Student: The target is a bacterial DUF1844 domain-containing protein: MDAKEEVLNREKESEENSKKRESENQIPPLKMSFSLFISSLGMQALMHLGEIVNPLTNKKEQDLKQAKQTIDILEILEQKTKGNLDKDEEQMLKNLLYEVMMKYVEKNK

The starting nanobody, numbered sequentially, is: QVQLQESGGGLVQAGGSLRLSCAASGSNFRRDLMGWYRQAPGKQREFVAISKFELKAYAGSVKGRFTISRDNAKNTVYLQMNSLEPEDTAVYYCNVDIDGDQYWGQGTQVTVSA

Here is the predicted structure of the unmutated complex.
Amino acid sequence: MDAKEEVLNREKESEENSKKRESENQIPPLKMSFSLFISSLGMQALMHLGEIVNPLTNKKEQDLKQAKQTIDILEILEQKTKGNLDKDEEQMLKNLLYEVMMKYVEKNK
Amino acid sequence: QVQLQESGGGLVQAGGSLRLSCAASGSNFRRDLMGWYRQAPGKQREFVAISKFELKAYAGSVKGRFTISRDNAKNTVYLQMNSLEPEDTAVYYCNVDIDGDQYWGQGTQVTVSA
């Protein structure tokens, strides 16, 4: 095996290893965070408010009792996490609560 | 037994002010969502303002003119209405939401003359 072929094989292996790492990093395992957790609860509230499709039934369905329960969970989290959130987490939770509560009260007739 | 009693409605000229009160009894609602809704003749009842803990929120049509407040010691919620317009004419209802169940007062008439 001559020296040129050996160098090309190393470069090819290095490129393939880089592509493997990039491919593995492109779809990393979902890391649970507080922001992701409250976002999922916000989406649940929006689903019960009929604002987004329920993925299990593939329909927009409104259940204001379940929406309120989910909103109350978010409020419990806000109260219990006071003083322990970074600025972005605190602002995100505040904005999310405001949005889902406003949609909730607007649907009360 | 949950009971809500509104007061403070009446007739006022455009640009004027009124303060509505809602006295609640039958339970302590310190932690419950309370608010004001209104219904004009021939229209659906609409949200006006809500209060729960630090959260206060308003319908777009009243934001900047109306202010909701609470006195937890009196178990009472207030609606200060400033810069009133004829379009604010409605029956105003106090509401408490306990775990998704709605409780309403009898309403108080607010009439804003041009």
């Amino acid at each position: 095996m001559d020296a040129k072929e050996e160098v090309l094989n190393r470069e090819k292996e290095s490129e393939e290893n880089s592509k493997k790492r990039e491919s593995e990093n492109q779809i990393p395992p979902l890391k649970m965070s507080f922001s992701l957790f409250i976002s999922s609860l916000g989406m649940q509230a929006l689903m019960h408010l009929g604002e987004i499709v329920n993925p299990l039934t593939n329909k927009k369905e409104q259940d204001l009792k379940q929406a309120k329960q989910t909103i109350d969970i978010l409020e419990i989290l806000e109260q219990k996490t006071k003083g322990n959130l970074d600025k972005d987490e605190e602002q995100m939770l505040k904005n999310l609560l405001y949005e889902v509560m406003m949609k909730y009260v607007e649907k009360n007739k | 037994q949950v009971q809500l009693q509104e007061s403070g409605g009446g007739l006022v000229q455009a640009g004027g002010s009124l303060r509505l009160s809602c006295a609640a009894s039958g339970s302590n609602f310190r932690r419950d969502l309370m608010g004001w809704y209104r219904q004009a003749p021939g229209k659906q009842r609409e949200f006006v303002a809500i209060s729960k803990f630090e959260l206060k929120a308003y319908a777009g049509s009243v934001k900047g003119r109306f202010t909701i407040s609470r006195d937890n010691a009196k178990n009472t919620v207030y609606l200060q209405m400033n810069s009133l317009e004829p379009e604010d004419t409605a029956v105003y209802y106090c509401n408490v939401d306990i775990d998704g169940d709605q409780y309403w007062g009898q309403g108080t008439q607010v009439t804003v003359s041009a």

Tutor: Every structure and outcome here is a computed prediction, with no experimental check.

Student: What happens with the binder swaps I50->Y and G100->P?

Tutor: I50 in CDR2 rests against the target's M101 and V105, while G100 in CDR3 grazes its K65, K68 and Y104. The predicted effect is strongly negative, with no reliable pose. Tyrosine may crowd the interface, or proline may distort the loop.

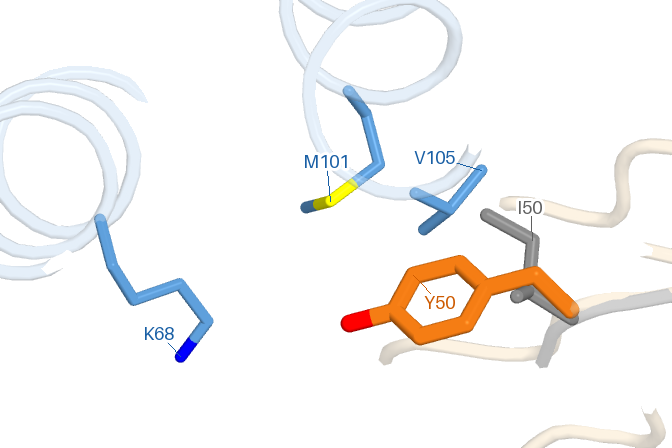
I50->Y near target K68, M101 and V105, with the old side chain gray, the new orange and target residues blue. Here and below, any dashes link polar atoms that lie close in one sampled model; some don't hold up in repeat predictions, and the text doesn't count them.

Student: And I50->M, Y58->L, D97->S and D99->F?

Tutor: Besides I50's contacts, CDR2's Y58 brushes target M102. In CDR3, D97 forms a salt bridge with target K68 and a hydrogen bond with Y104, and D99 lies near the like-charged target D72. Predicted affinity decreases sharply, and the pose is uncertain. Losing D97's polar bonds is one possible cause.

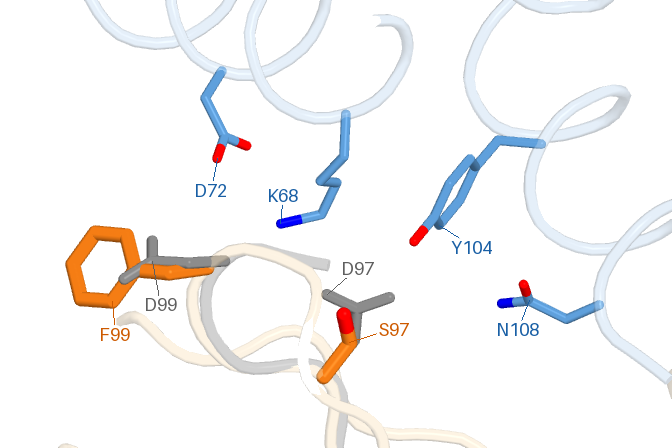
D97->S and D99->F near target K68, D72 and Y104.

Student: What about K52->S with E54->R in CDR2?

Tutor: K52 forms salt bridges with the target's D72 and E75 but sits near its positive K68, and E54 pairs with target K82. This variant scores far above the start and becomes the running best. S52 hydrogen-bonds to target E75. R54 pairs with target E78, lies against E75 and Q79, and bonds to E75 through backbone. Binder L55 also reaches target L97. These contacts and relief from K68 probably outweigh the lost salt bridges and R54's closeness to K82.

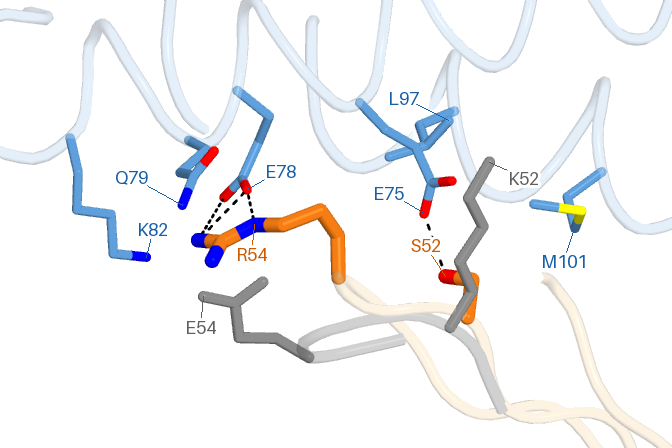
E54->R and K52->S near target E75, E78, Q79 and K82.

Student: Suppose we make R31->Y and S52->N.

Tutor: R31 in CDR1 skims target Q79, and S52 bonds to target E75. The variant scores below the running best. Y31 finds no lasting contact, while N52 keeps the bond. R54 gains a salt bridge to target E75 but loses its backbone bond there and its Q79 contact, suggesting a shifted loop.

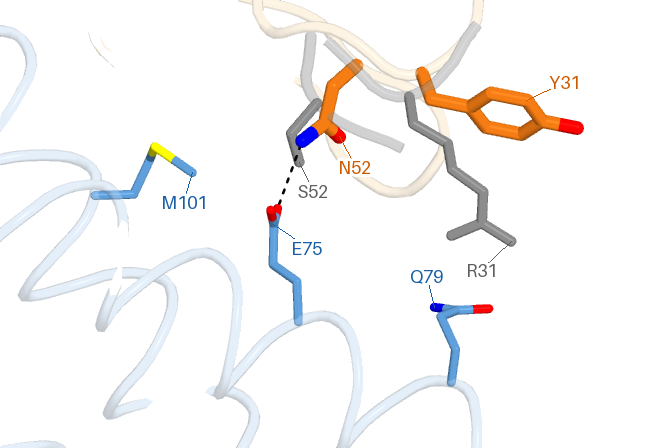
S52->N and R31->Y near target E75 and Q79.

Student: How do F53->Y and D97->V fare?

Tutor: F53 in CDR2 leans on target E75 and Q79, and D97 holds target K68 and Y104. The predicted effect is large and negative, leaving no dependable pose. Valine cannot make aspartate's polar bonds, which may explain it.

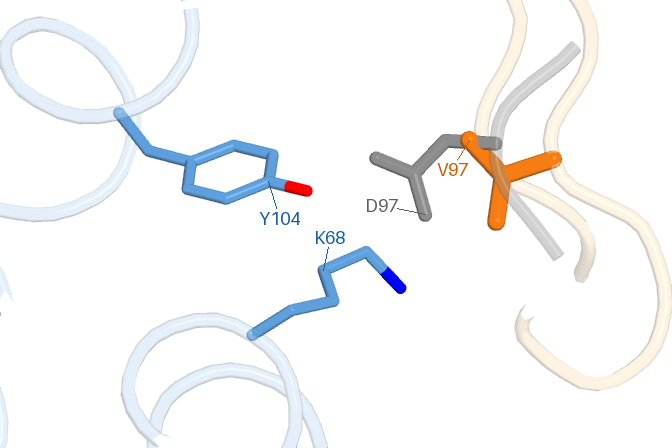
D97->V near target K68 and Y104.

Student: Take R31->P, F53->V, R54->D and D101->S.

Tutor: The first three touch target Q79, R31 only faintly. R54 also pairs with target E78, and CDR3's D101 with target K65. Predicted affinity decreases steeply, with no settled pose. Both salt bridges are removed, and D54 might be repelled by the target's glutamates.

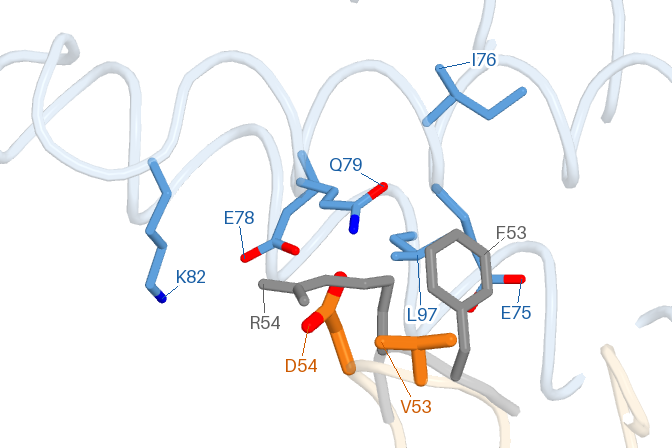
R54->D and F53->V near target E75, E78, Q79 and K82.

Student: What do I50->V and L55->I do?

Tutor: I50 now meets target V105, and L55, also in CDR2, meets target L97 and M101. Predicted affinity increases, so both swaps are carried forward. Those contacts persist and binder A57 gains target M102, though D97 loses its salt bridge. The reshaped side chains may fit this hydrophobic patch more snugly.

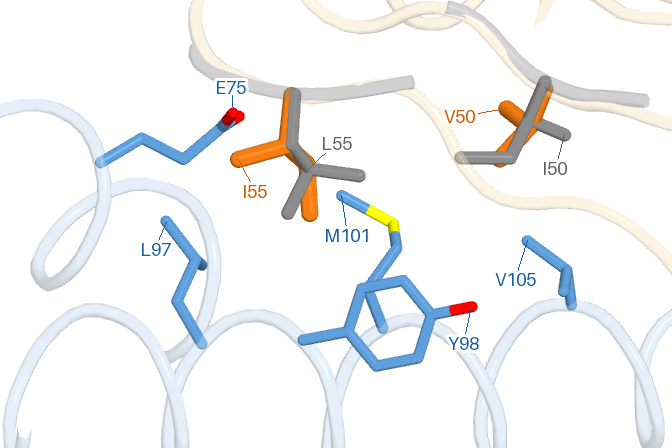
L55->I and I50->V near target L97, M101 and V105.

Student: What about D97->Y with D101->Y?

Tutor: D97 bonds to target Y104, and D101 pairs with target K65. The variant scores well below the running best. Y97 lies against target Y104, V105 and N108, and Y101 makes a backbone bond with N108. Both original bonds vanish, as does framework Y37's bond to the backbone of target V105. Aromatic packing seems a poor substitute for them.

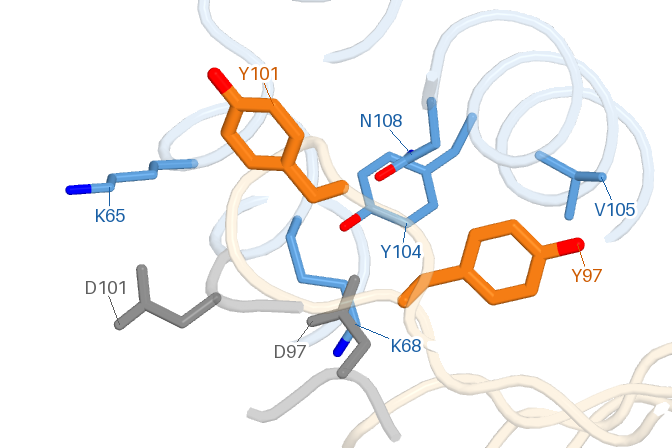
D97->Y and D101->Y near target K65, Y104 and N108.

Student: Consider N28->D, L33->A, D99->N and Q102->N.

Tutor: In CDR1, N28 has no regular contact, and L33 presses on target K68, M101 and Y104. In CDR3, D99 sits near target D72, and Q102 bonds to target N108. The predicted effect is positive, and all four join the running best. D28 stays uninvolved and A33 only grazes target K68. N99 rests on target Q69, N102 bonds to target Y104 and N108, and D97 regains its salt bridge. Removing the repulsion from D72 plausibly helps, but no swap is isolated.

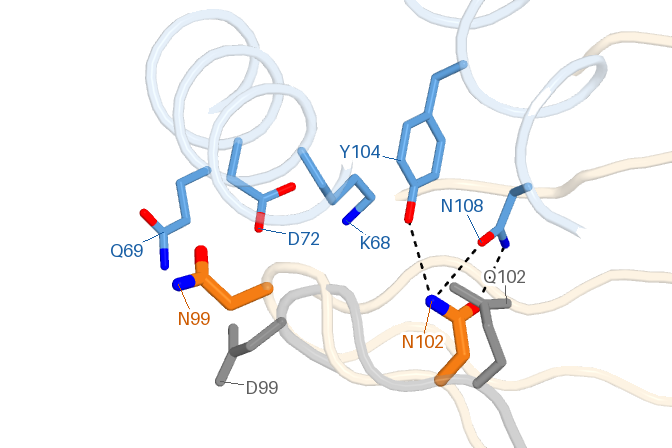
D99->N and Q102->N near target Q69, D72, Y104 and N108.

Student: And R30->S, V50->I, F53->L and I55->P?

Tutor: CDR1's R30 makes no stable contact. V50 touches target V105, F53 target E75 and Q79, and I55 target L97 and M101. Predicted affinity decreases greatly. S30 remains uninvolved, I50 moves to target M101, L53 keeps only target E75, and P55 loses its contacts. Giving up that hydrophobic packing is a likely cost.

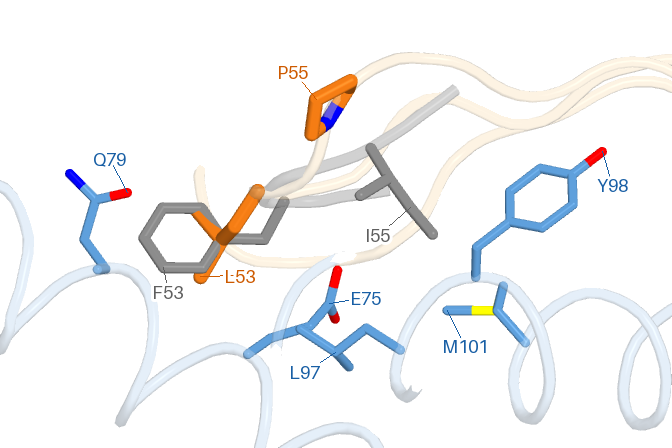
F53->L and I55->P near target E75, Q79, L97 and M101.

Student: How about I55->W and G100->M?

Tutor: I55 covers target L97 and M101, while G100 hardly meets the target. This scores far below the running best. W55 keeps target M101 and bonds to E75, and M100 reaches target K65 and Q69. However, R54 loses target E75 and A57 loses target M102, so the added bulk may displace CDR2.

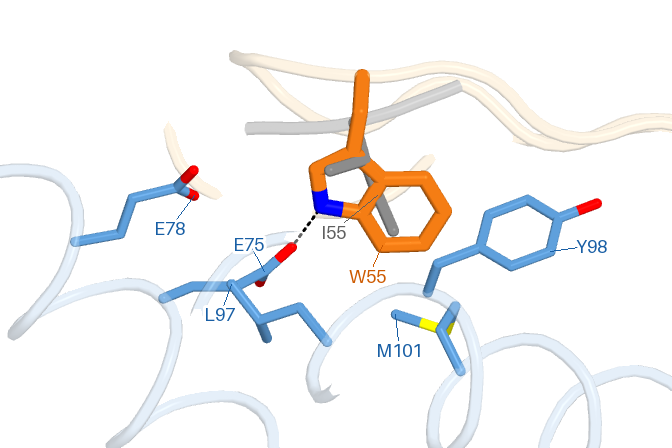
I55->W near target E75, L97 and M101.

Student: What follows from D97->N and N99->L?

Tutor: D97 grips target K68 and Y104, and N99 touches target Q69. The predicted effect is strongly negative, and no trustworthy pose emerges. Asparagine keeps aspartate's shape without its charge, hinting that the charge matters, though leucine could also be responsible.

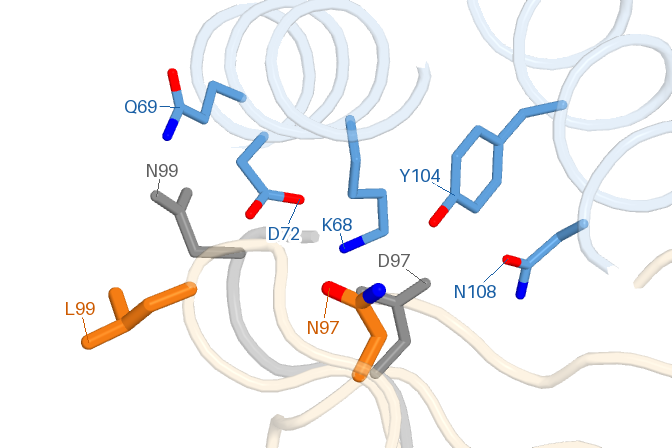
D97->N and N99->L near target K68, Q69 and Y104.

Student: Take A57->M with N102->Y.

Tutor: A57 in CDR2 nestles against target Y98 and M102, and binder N102 bonds to target Y104 and N108. Predicted affinity decreases markedly, without a credible pose. Either site may lack room for a larger side chain.

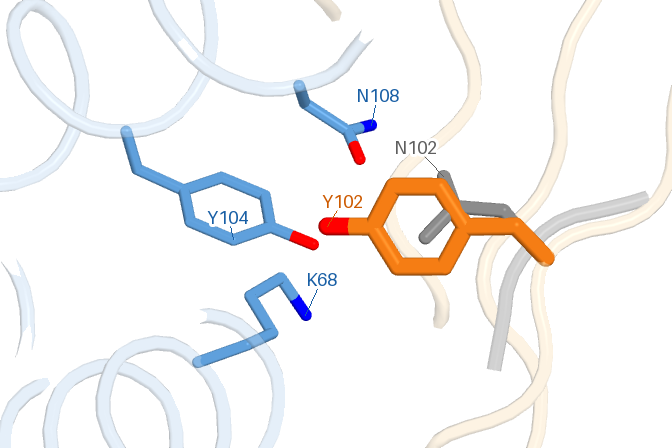
N102->Y near target Y104 and N108.

Student: What about F53->L with Y58->N?

Tutor: F53 lies on target E75 and Q79, and Y58 skims target Y98 and M102. The variant scores about level with the running best, which stays. L53 keeps both contacts and adds a backbone bond to target E75, while N58 still brushes target M102. Neither ring appears essential.

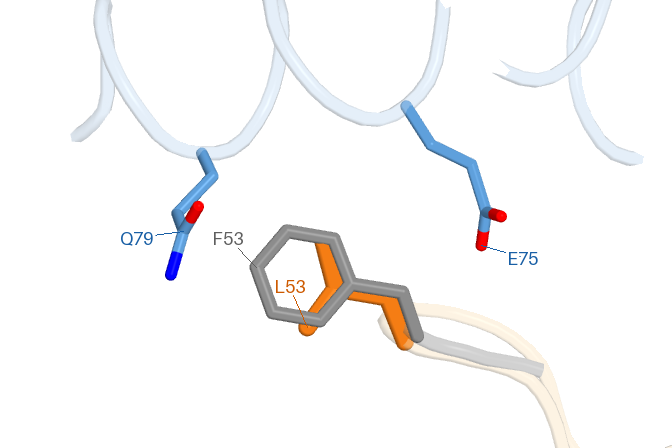
F53->L near target E75 and Q79.

Student: Suppose we make R54->K, N99->Q, G100->W and D101->W.

Tutor: R54 engages target E75, E78 and Q79. N99 touches target Q69, G100 grazes the surface, and D101 pairs with target K65. The predicted effect is very negative, with the pose unresolved. Adjacent tryptophans may crowd CDR3, and one removes a salt bridge.

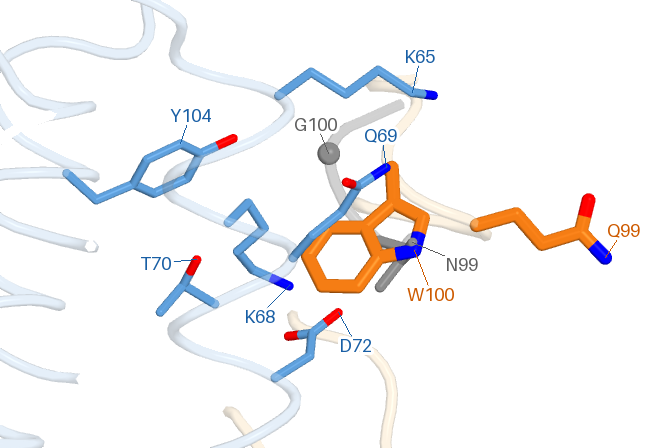
G100->W and N99->Q near target K65, K68 and Q69.

Student: And S52->A, Y58->I, N99->G and D101->P?

Tutor: S52 bonds to target E75, and Y58 is peripheral. N99 and D101 meet target Q69 and K65, respectively. This lands far below the running best in score, with no convincing pose. Stripping polar groups from both loops probably contributes.

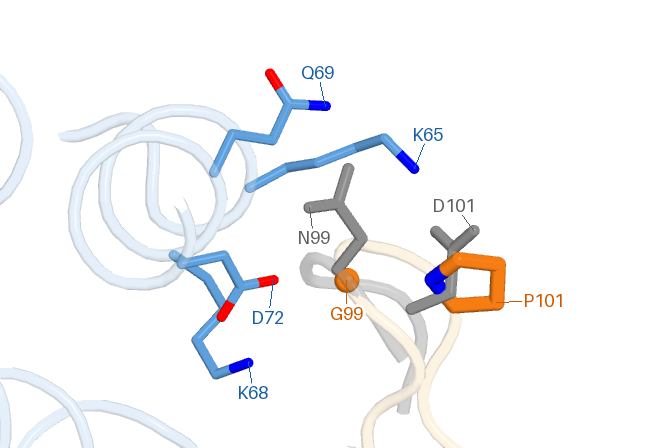
N99->G and D101->P near target K65 and Q69.

Student: How do D97->P and G100->E fare?

Tutor: D97 bonds to target K68 and Y104, both of which G100 brushes. Predicted affinity decreases sharply, and the binder cannot be placed reliably. An acid at position 100 apparently cannot stand in for D97, though either swap might also bend the loop.

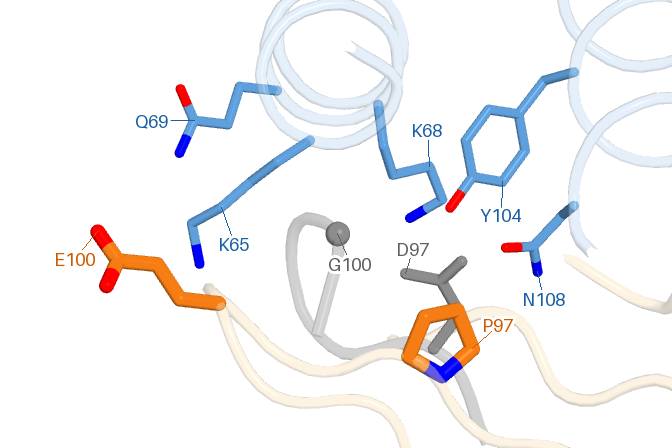
D97->P and G100->E near target K65, K68 and Y104.

Student: What about I55->Y and D97->K?

Tutor: I55 sits on target L97 and M101, and D97 pairs with target K68. The predicted effect is heavily negative, with no firm pose. Lysine would face a like charge, and tyrosine may fit the hydrophobic patch poorly.

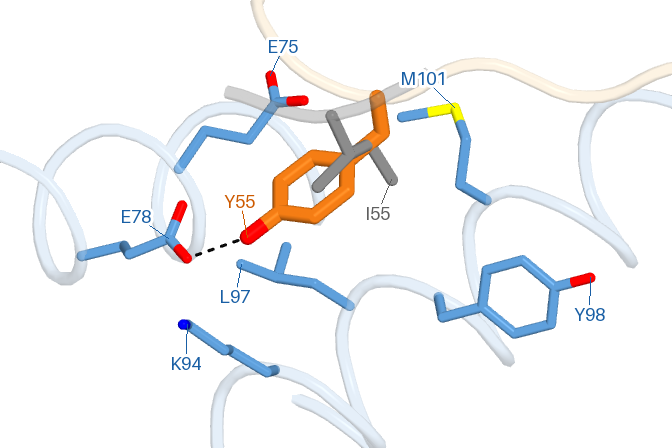
I55->Y near target L97, Y98 and M101.

Student: Consider D97->G with N99->D.

Tutor: D97 holds target K68 and Y104, and N99 rests on target Q69. The variant scores far below the running best. G97 merely grazes target K68, and D99 target K65 and Q69. Binder N95 gains a bond to target N108, but F53 and R54 lose target E75, suggesting that changes in CDR3 unsettle CDR2 too.

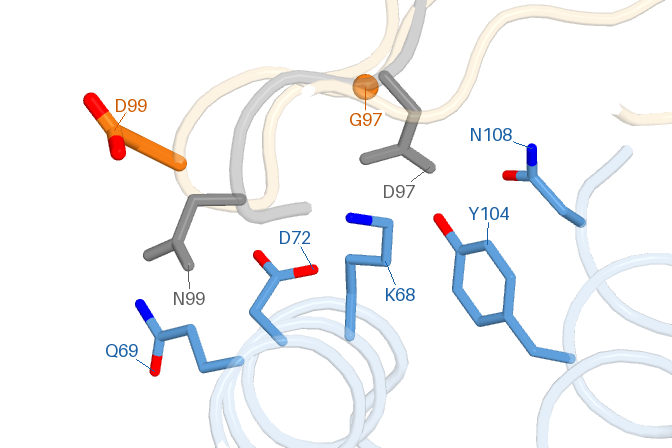
N99->D and D97->G near target K68, Q69 and Y104.

Student: Which design is best overall?

Tutor: The one carrying N28->D, L33->A, I50->V, K52->S, E54->R, L55->I, D99->N and Q102->N. It scores far above the start, with a confidently predicted interface: QVQLQESGGGLVQAGGSLRLSCAASGSDFRRDAMGWYRQAPGKQREFVAVSSFRIKAYAGSVKGRFTISRDNAKNTVYLQMNSLEPEDTAVYYCNVDINGDNYWGQGTQVTVSA

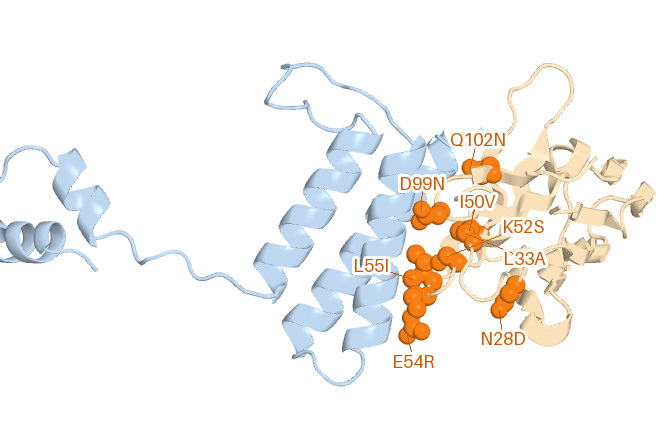
The final complex, with the target pale blue, the binder pale orange and changed side chains as orange spheres.

Student: What does this target want from a binder?

Tutor: Swaps always came in groups, so individual roles are inferences. In CDR2, the predictions favor small, polar S52 and positive R54 facing target E75 and E78, with phenylalanine or leucine at 53. Compact hydrophobic V50, I55 and A57, with framework F47, cover the target's patch from L97 to V105.

In CDR3, they favor acidic D97 and D101 against target K68 and K65, neutral N99 beside target Q69, and N102 bonding to target Y104 and N108, with framework Y37 also holding N108.

They disfavor replacing D97, D101 or G100, putting aromatics at 50 or 55, enlarging 57 or 102, and introducing prolines into these loops. Every variant with such a change has much lower predicted affinity.